# Mutating a nanobody against a DsbD N-terminal domain

The target is a Myxococcaceae protein containing the N-terminal domain of the thiol:disulfide interchange protein DsbD. The nanobody's site on it combines loops, strands and a short helical stretch.

Target sequence: MDPASLYEVTTEGTSTQVKAGEKGTFVLAIKSKAGAHVSDEAPLKLELKGSQLTPAKEKLVLADSVARKAEGQAFADPRFEVPFTAAAAGKGSLDAKLVFFICTEKLCARQQKTFSLPVEVL

Starting nanobody: QVQLQESGGGLVQAGGSLRLSCAASGYTTSSLASGWYRQAPGKEREFVAAILTSGMTPYADSVKGRFTISRDNAKNTVYLQMNSLKPEDTAVYYCAAPERKNTDLYYWGQGTQVTVSS

Folding the sequences together gives this model.
Amino acid sequence: MDPASLYEVTTEGTSTQVKAGEKGTFVLAIKSKAGAHVSDEAPLKLELKGSQLTPAKEKLVLADSVARKAEGQAFADPRFEVPFTAAAAGKGSLDAKLVFFICTEKLCARQQKTFSLPVEVL
Amino acid sequence: QVQLQESGGGLVQAGGSLRLSCAASGYTTSSLASGWYRQAPGKEREFVAAILTSGMTPYADSVKGRFTISRDNAKNTVYLQMNSLKPEDTAVYYCAAPERKNTDLYYWGQGTQVTVSS
Repeated sequence: MDPASLYEVTTEGTSTQVKAGEKGTFVLAIKSKAGAHVSDEAPLKLELKGSQLTPAKEKLVLADSVARKAEGQAFADPRFEVPFTAAAAGKGSLDAKLVFFICTEKLCARQQKTFSLPVEVL
Repeated sequence: QVQLQESGGGLVQAGGSLRLSCAASGYTTSSLASGWYRQAPGKEREFVAAILTSGMTPYADSVKGRFTISRDNAKNTVYLQMNSLKPEDTAVYYCAAPERKNTDLYYWGQGTQVTVSS
């Protein structure tokens, strides 16, 4: 079984344009499929670097997720919303590396995903 | 006061085996996940293995199939059995336990050196 089939990662909601001097938001969400969950006991690390952009936080862990368990749920799908700023007009980018464990009742598997997102600074 | 003490490191030839131990005091191995990390010279500390409260044992890709984490809750001790050792496994190995769930705060041991010669 391919553990990567147990989830999807999106960056939907990430700012693609910002004015110089204003804030944008980097968004990353993990959506686990039925029977799977992101482990809250094995490490999660999200590294975020900006080119021409300055994220408010560059190294994030599961505790930085804004998602919370609904009542009666054992796990929550993580969601990260990281502000970033840009000082000067031009082309910038956000580069993200995500490492986490996807678990079922039978396995926990390490996953790594990378993203490179262009952001236009006006 | 939480204390974690590693032991069992040493010099071993490639293909050999070592068993590391992590004795815990002030921390209950049955109540929270426990894990092993390692740091090679000039590199960042990296995850090796964990044993979760459920009993599941996630591993780093580089050690999966060669290393086995286990625990003995009666002795409050976590073990790492390392088989088929390679020179790239050379590192200081650290026992780690989270302060609580969903935290970036960890208790760390002092580390034990593992050196794998070719």

All structures here, and every verdict on binding, are computed rather than measured. Numbering runs sequentially along each chain and follows no antibody scheme. Mutations are always in the nanobody, and each mutant is compared with the parent sequence, the best design so far.

## The CDR loops and target E41

What happens to binding with L52→Y, N102→S and D104→F? It likely goes down. In the parent, L52 of CDR2 rests on target E41 and A42. In CDR3, D104 lies against target V61, while N102 grazes target D40, L62 and A63. The mutant has no reliable pose. Two added rings may crowd the interface, but no one mutation can be blamed.

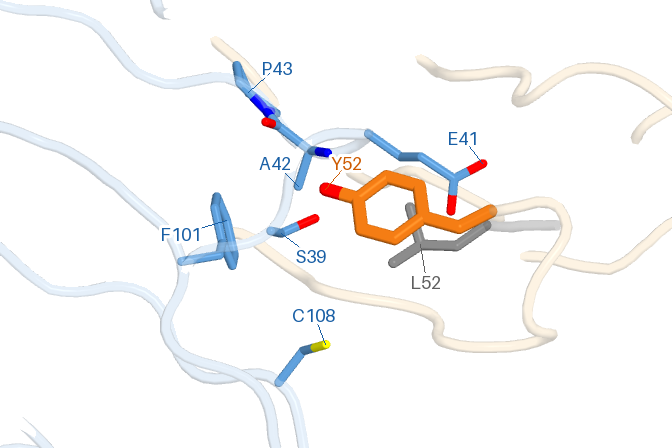
L52→Y overlaid on the parent's pose near target E41, A42 and F101, with the old side chain gray, the new one orange and target residues blue. In every panel, a dashed line is a polar contact in that particular model; the discussion ignores those that don't recur across predictions.

Tighter or looser binding after T53→Q and S54→R? Looser, by prediction. Nanobody T53 packs against target E41 and hydrogen-bonds to it through both backbone and side chain, while S54 only brushes it. Arginine might seem a good partner for glutamate, yet no dependable complex forms. Losing threonine's short-range fit is one possible cause.

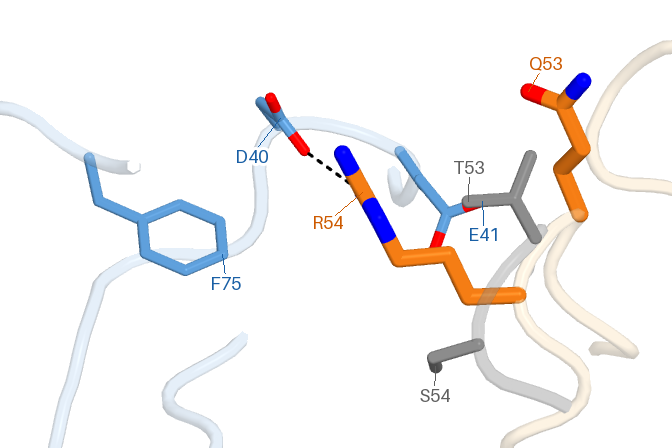
T53→Q and S54→R beside target D40, E41 and F75.

Is the mutant with M56→W, Y59→W and K101→Y worse at binding than the parent sequence? Yes, it is predicted to be worse. Nanobody M56 lies along target E105 through C108, Y59 skims target F101 and R110, and K101 leans on target E41. With large rings at all these positions the placement becomes uncertain, perhaps for lack of room.

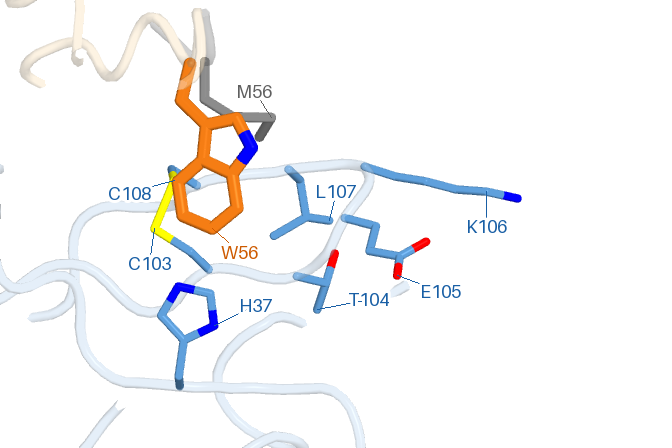
M56→W overlaid on the parent's pose near target E105, K106, L107 and C108.

Would A33→N with D104→V make a stronger or weaker binder? Weaker, as modelled. The methyl group of A33, in CDR1, sits against target E41, where a larger residue may not fit. The mutant has no convincing pose, so valine's effect near target V61 cannot be separated out.

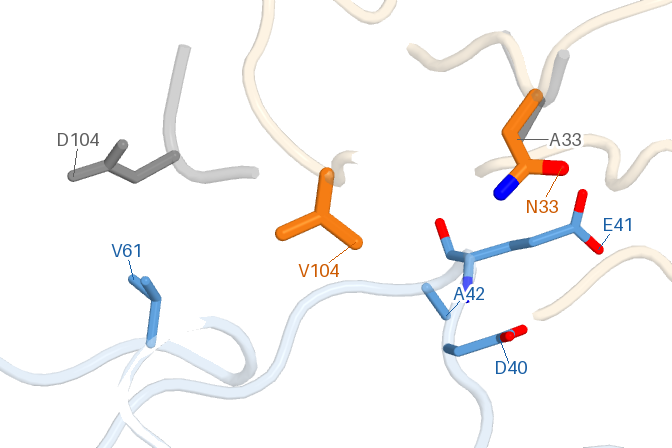
A33→N and D104→V overlaid on the parent's pose near target E41 and V61.

## CDR2 and the surface around target C108

Do M56→I and P58→I damage the interface? No, binding likely holds. Nanobody I56 keeps methionine's contacts with target K106, L107 and C108 but loses E105. I58 keeps proline's contacts with target F101 and C108 and adds A42. This largely nonpolar patch appears to accept branched aliphatic side chains, but without a gain the parent stays.

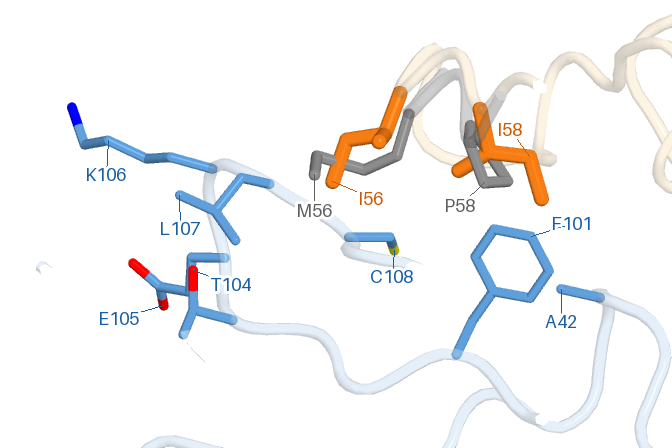
M56→I and P58→I against target A42, F101, L107 and C108.

Good or bad for binding: L52→E? Bad, by prediction. This mutation alone leaves the nanobody without a trustworthy pose. Leucine's compact, nonpolar shape probably suits its place on target E41 and A42. Glutamate gives that up and also brings a negative charge toward an acidic loop.

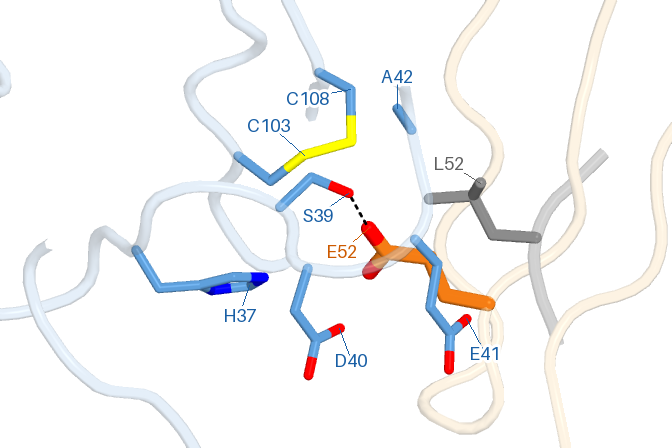
L52→E near target D40, E41 and A42.

How does binding respond to S34→T, M56→I and K101→S? It likely drops, and no firm pose emerges. In the parent, S34 has no lasting target contact, M56 covers target E105 through C108, and K101 touches target E41. Isoleucine at 56 has already been tolerated in another combination, and the contacts do not identify a culprit.

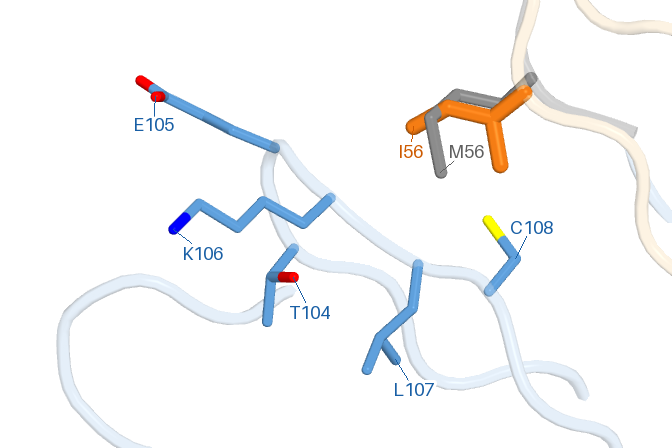
M56→I beside target K106, L107 and C108.

Is binding tighter or looser after L52→M, P58→L and Y59→F? It is expected to be looser. These conservative-looking swaps affect nanobody residues facing target E41 and A42 (position 52), F101 and C108 (58) and, lightly, F101 and R110 (59). The pose becomes unreliable, suggesting that shape matters here as well as hydrophobicity.

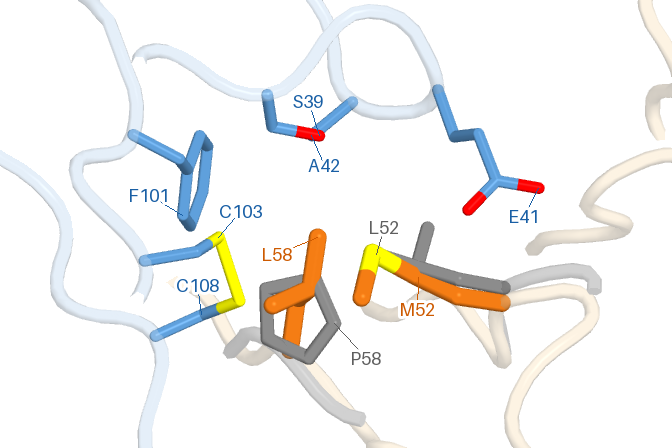
L52→M and P58→L near target E41, A42, F101 and C108.

Does the mutant with M56→I and P58→V bind worse than the parent sequence? No, it is predicted to bind better, and it becomes the new parent. Nanobody I56 covers target K106, L107 and C108, V58 keeps proline's hold on target F101 and C108, and framework D61 now packs against its salt-bridge partner, target R110. Only position 58 differs from the earlier I56/I58 mutant, so valine is favored over isoleucine, perhaps because it sits more snugly.

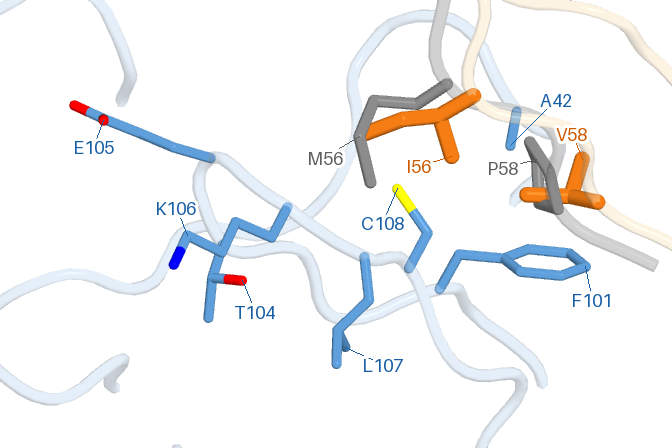
M56→I and P58→V against target F101, K106, L107 and C108.

## CDR3, CDR2 and the acidic loop

Would you expect a stronger or weaker binder from P98→V and N102→R? A stronger one is predicted, and both mutations are kept. Nanobody V98 brushes target D40 and E41, where proline had no steady contact, while R102 loses asparagine's light touch on D40. The notable change is at the unmutated nanobody R100, which gains a salt bridge to target D40 and packs on E41. The pair may reshape CDR3 so that this arginine reaches the acids.

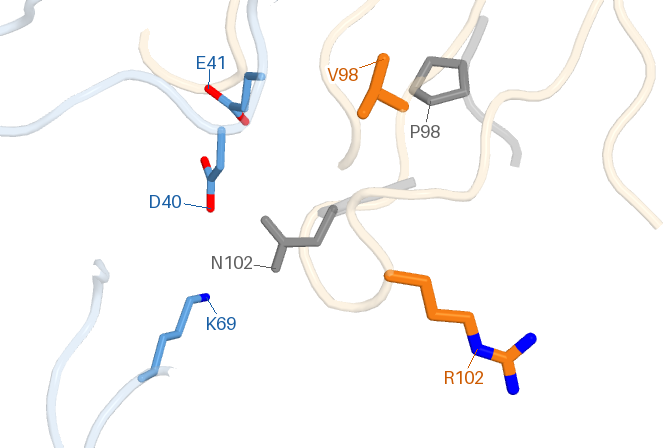
P98→V and N102→R near target D40, E41 and K69.

Do V58→W and R100→I harm the interface? Yes, binding likely suffers greatly, and the pose is no longer credible. Isoleucine cannot reproduce the salt bridges from nanobody R100 to target D40 and E41. Tryptophan is also far larger than the valine lying on target F101 and C108. Either could account for the loss.

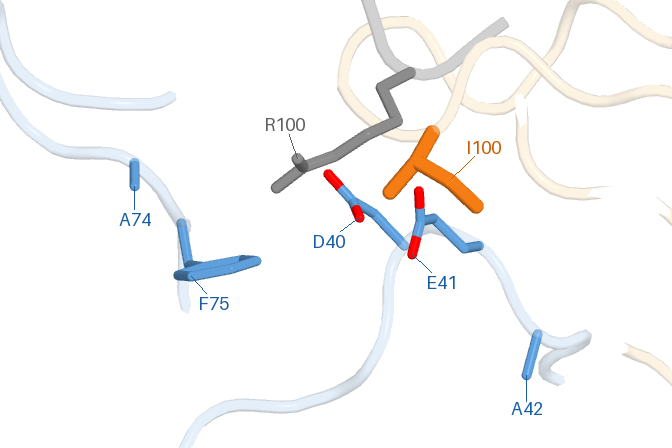
R100→I overlaid on the parent's pose near target D40, E41 and F75.

Are T53→K and V98→H good or bad for binding? Bad, as computed. Nanobody H98 turns a glancing contact into a hydrogen bond with the backbone of target D40. K53, however, keeps only the backbone hydrogen bond to target E41, losing threonine's side-chain bond and packing. As with glutamine earlier, a longer side chain seems a poor substitute, though neither is tested alone.

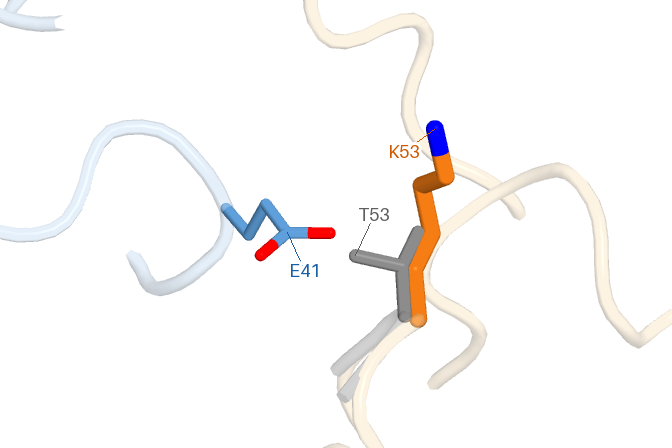
T53→K beside target E41.

What do I56→V and D104→N do to binding? It likely falls. The shorter nanobody V56 still reaches target C108 but no longer K106 or L107. N104 trades packing on target A63 for a hydrogen bond to the backbone of target D40. Nanobody R100 gains a hydrogen bond to the backbone of target A74 but nears the like-charged target K69. Lost packing and repulsion may outweigh the new bonds.

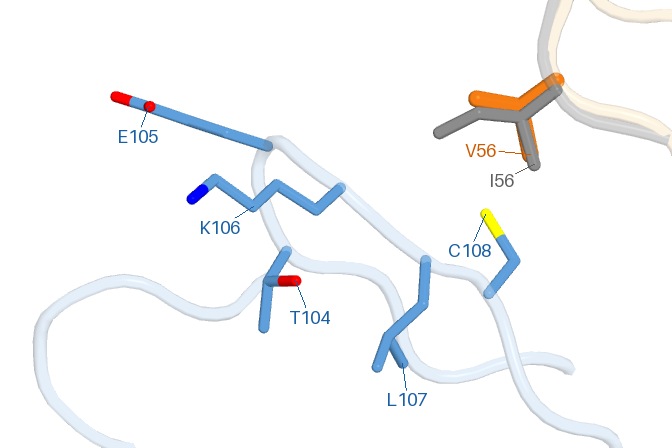
I56→V beside target K106, L107 and C108.

Tighter or looser after L52→K and I56→L? Much looser, by prediction, with no settled pose. Nanobody L52 packs on target E41, and offering that acid a positive charge brings no evident benefit. Leucine at 56 also branches differently from the isoleucine fitted to target K106 through C108, so the blame may be shared.

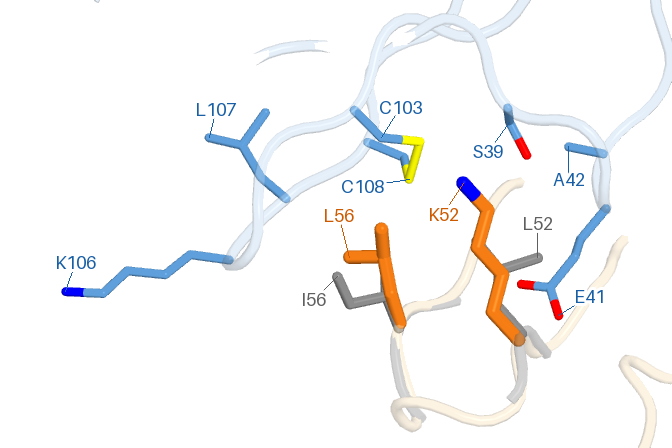
L52→K and I56→L overlaid on the parent's pose near target E41, L107 and C108.

## From target E41 to the helix at L62

Is the mutant with S34→T, K101→G and T103→L a worse binder than the parent sequence? No, it is modelled as better, and all these mutations carry forward. Nanobody L103 extends threonine's packing on target L62 to A63. G101 grazes target D40, where lysine by now has no steady contact, and R100 gains packing on target F75. T34, like serine, stays out of contact. Glycine's flexibility and leucine's nonpolar surface may both help, but neither is isolated.

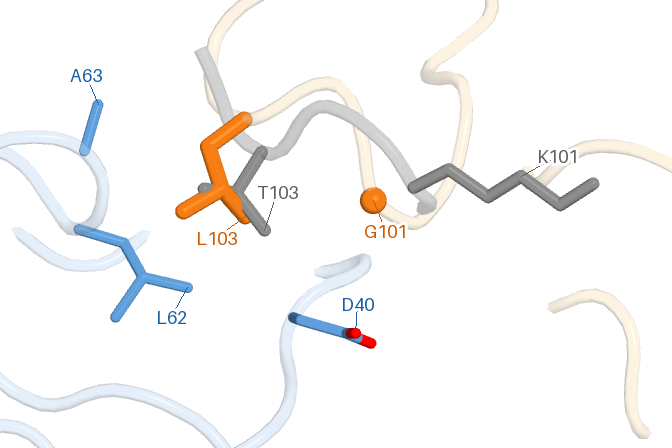
K101→G and T103→L near target D40, L62 and A63.

Stronger or weaker with A33→L and L103→Y? Far weaker, as computed, and without a dependable pose. Both enlarge a contacting side chain: nanobody A33 sits on target E41, and L103 on target L62 and A63. This echoes the A33→N mutant and hints at little room at 33, although tyrosine could also be responsible.

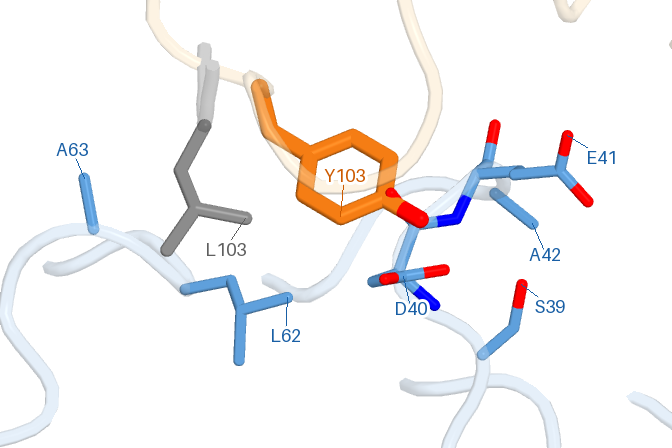
L103→Y overlaid on the parent's pose near target D40, L62 and A63.

Does L52→W damage the interface? Yes, binding likely suffers badly. This single mutation replaces the leucine on target E41 with a broad indole, and no reliable placement remains. Every replacement tried at 52 appears in a poorer mutant, which suggests a space closely matched to leucine.

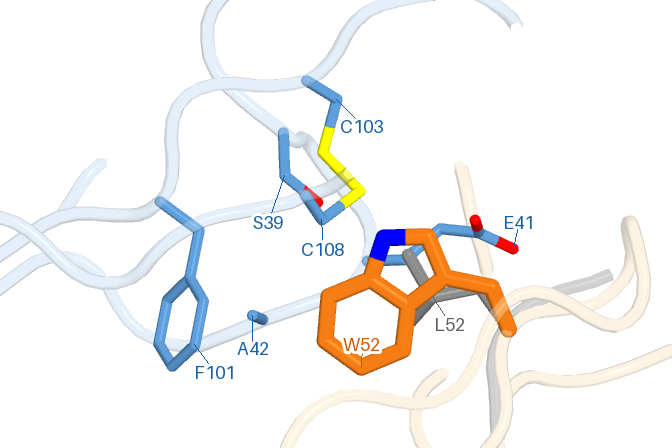
L52→W among target E41, A42, F101 and C108.

Good or bad for binding: D104→M? Good, by prediction, and it is kept. Aspartate packs only on target A63, whereas methionine lies across target D40, E41, A42 and L62. Nanobody R102 gains hydrogen bonds to the backbone of target A63, and L52 reaches target C108, although L103 lets go of target L62. A flexible, uncharged chain probably fills the space between acidic loop and helix. Charge removal may not be the whole story, since phenylalanine, valine and asparagine here all belong to poorer mutants, albeit alongside other mutations.

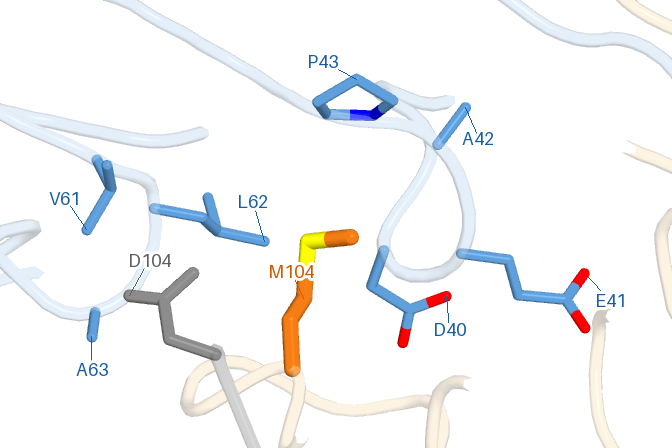
D104→M among target D40, E41, A42 and L62.

## The whole interface

The best design carries S34→T, M56→I, P58→V, P98→V, K101→G, N102→R, T103→L and D104→M. It has a confidently modelled interface and is predicted to bind far better than the starting nanobody.

Final nanobody: QVQLQESGGGLVQAGGSLRLSCAASGYTTSSLATGWYRQAPGKEREFVAAILTSGITVYADSVKGRFTISRDNAKNTVYLQMNSLKPEDTAVYYCAAVERGRLMLYYWGQGTQVTVSS

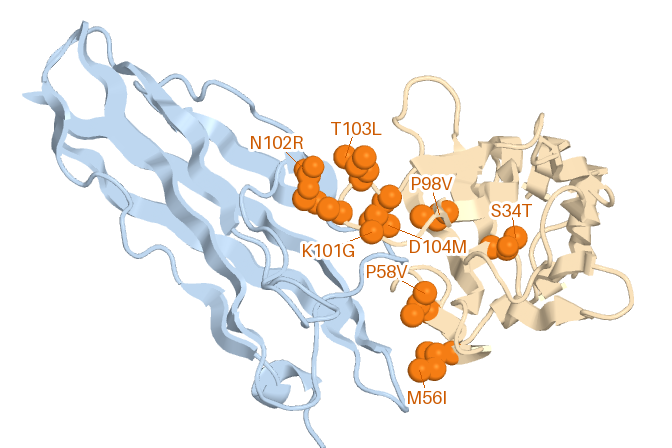
The final complex, with the target pale blue, the nanobody pale orange and side chains that differ from the start as orange spheres.

The predictions favor a binder that closely surrounds target D40 and E41. That means a small A33, leucine at 52, a hydrogen-bonding T53 and an arginine at 100 that pairs with both acids. In CDR3, G101 offers its backbone to target D40, R102 bonds to the backbone of target A63, and a flexible, nonpolar M104 spans the loop and target L62.

On the surface from target F101 to C108, the predictions favor moderately sized, branched side chains, I56 and V58. The framework contributes too: F47 rests on target P43 and F101, while D61 and E44 form salt bridges with target R110 and K59.

They disfavor glutamate or tryptophan at 52 most clearly. With less certainty, because those mutations come in groups, they also argue against enlarging 33, lengthening 53, shortening I56, removing the charge at 100 and adding bulky rings at the contact positions.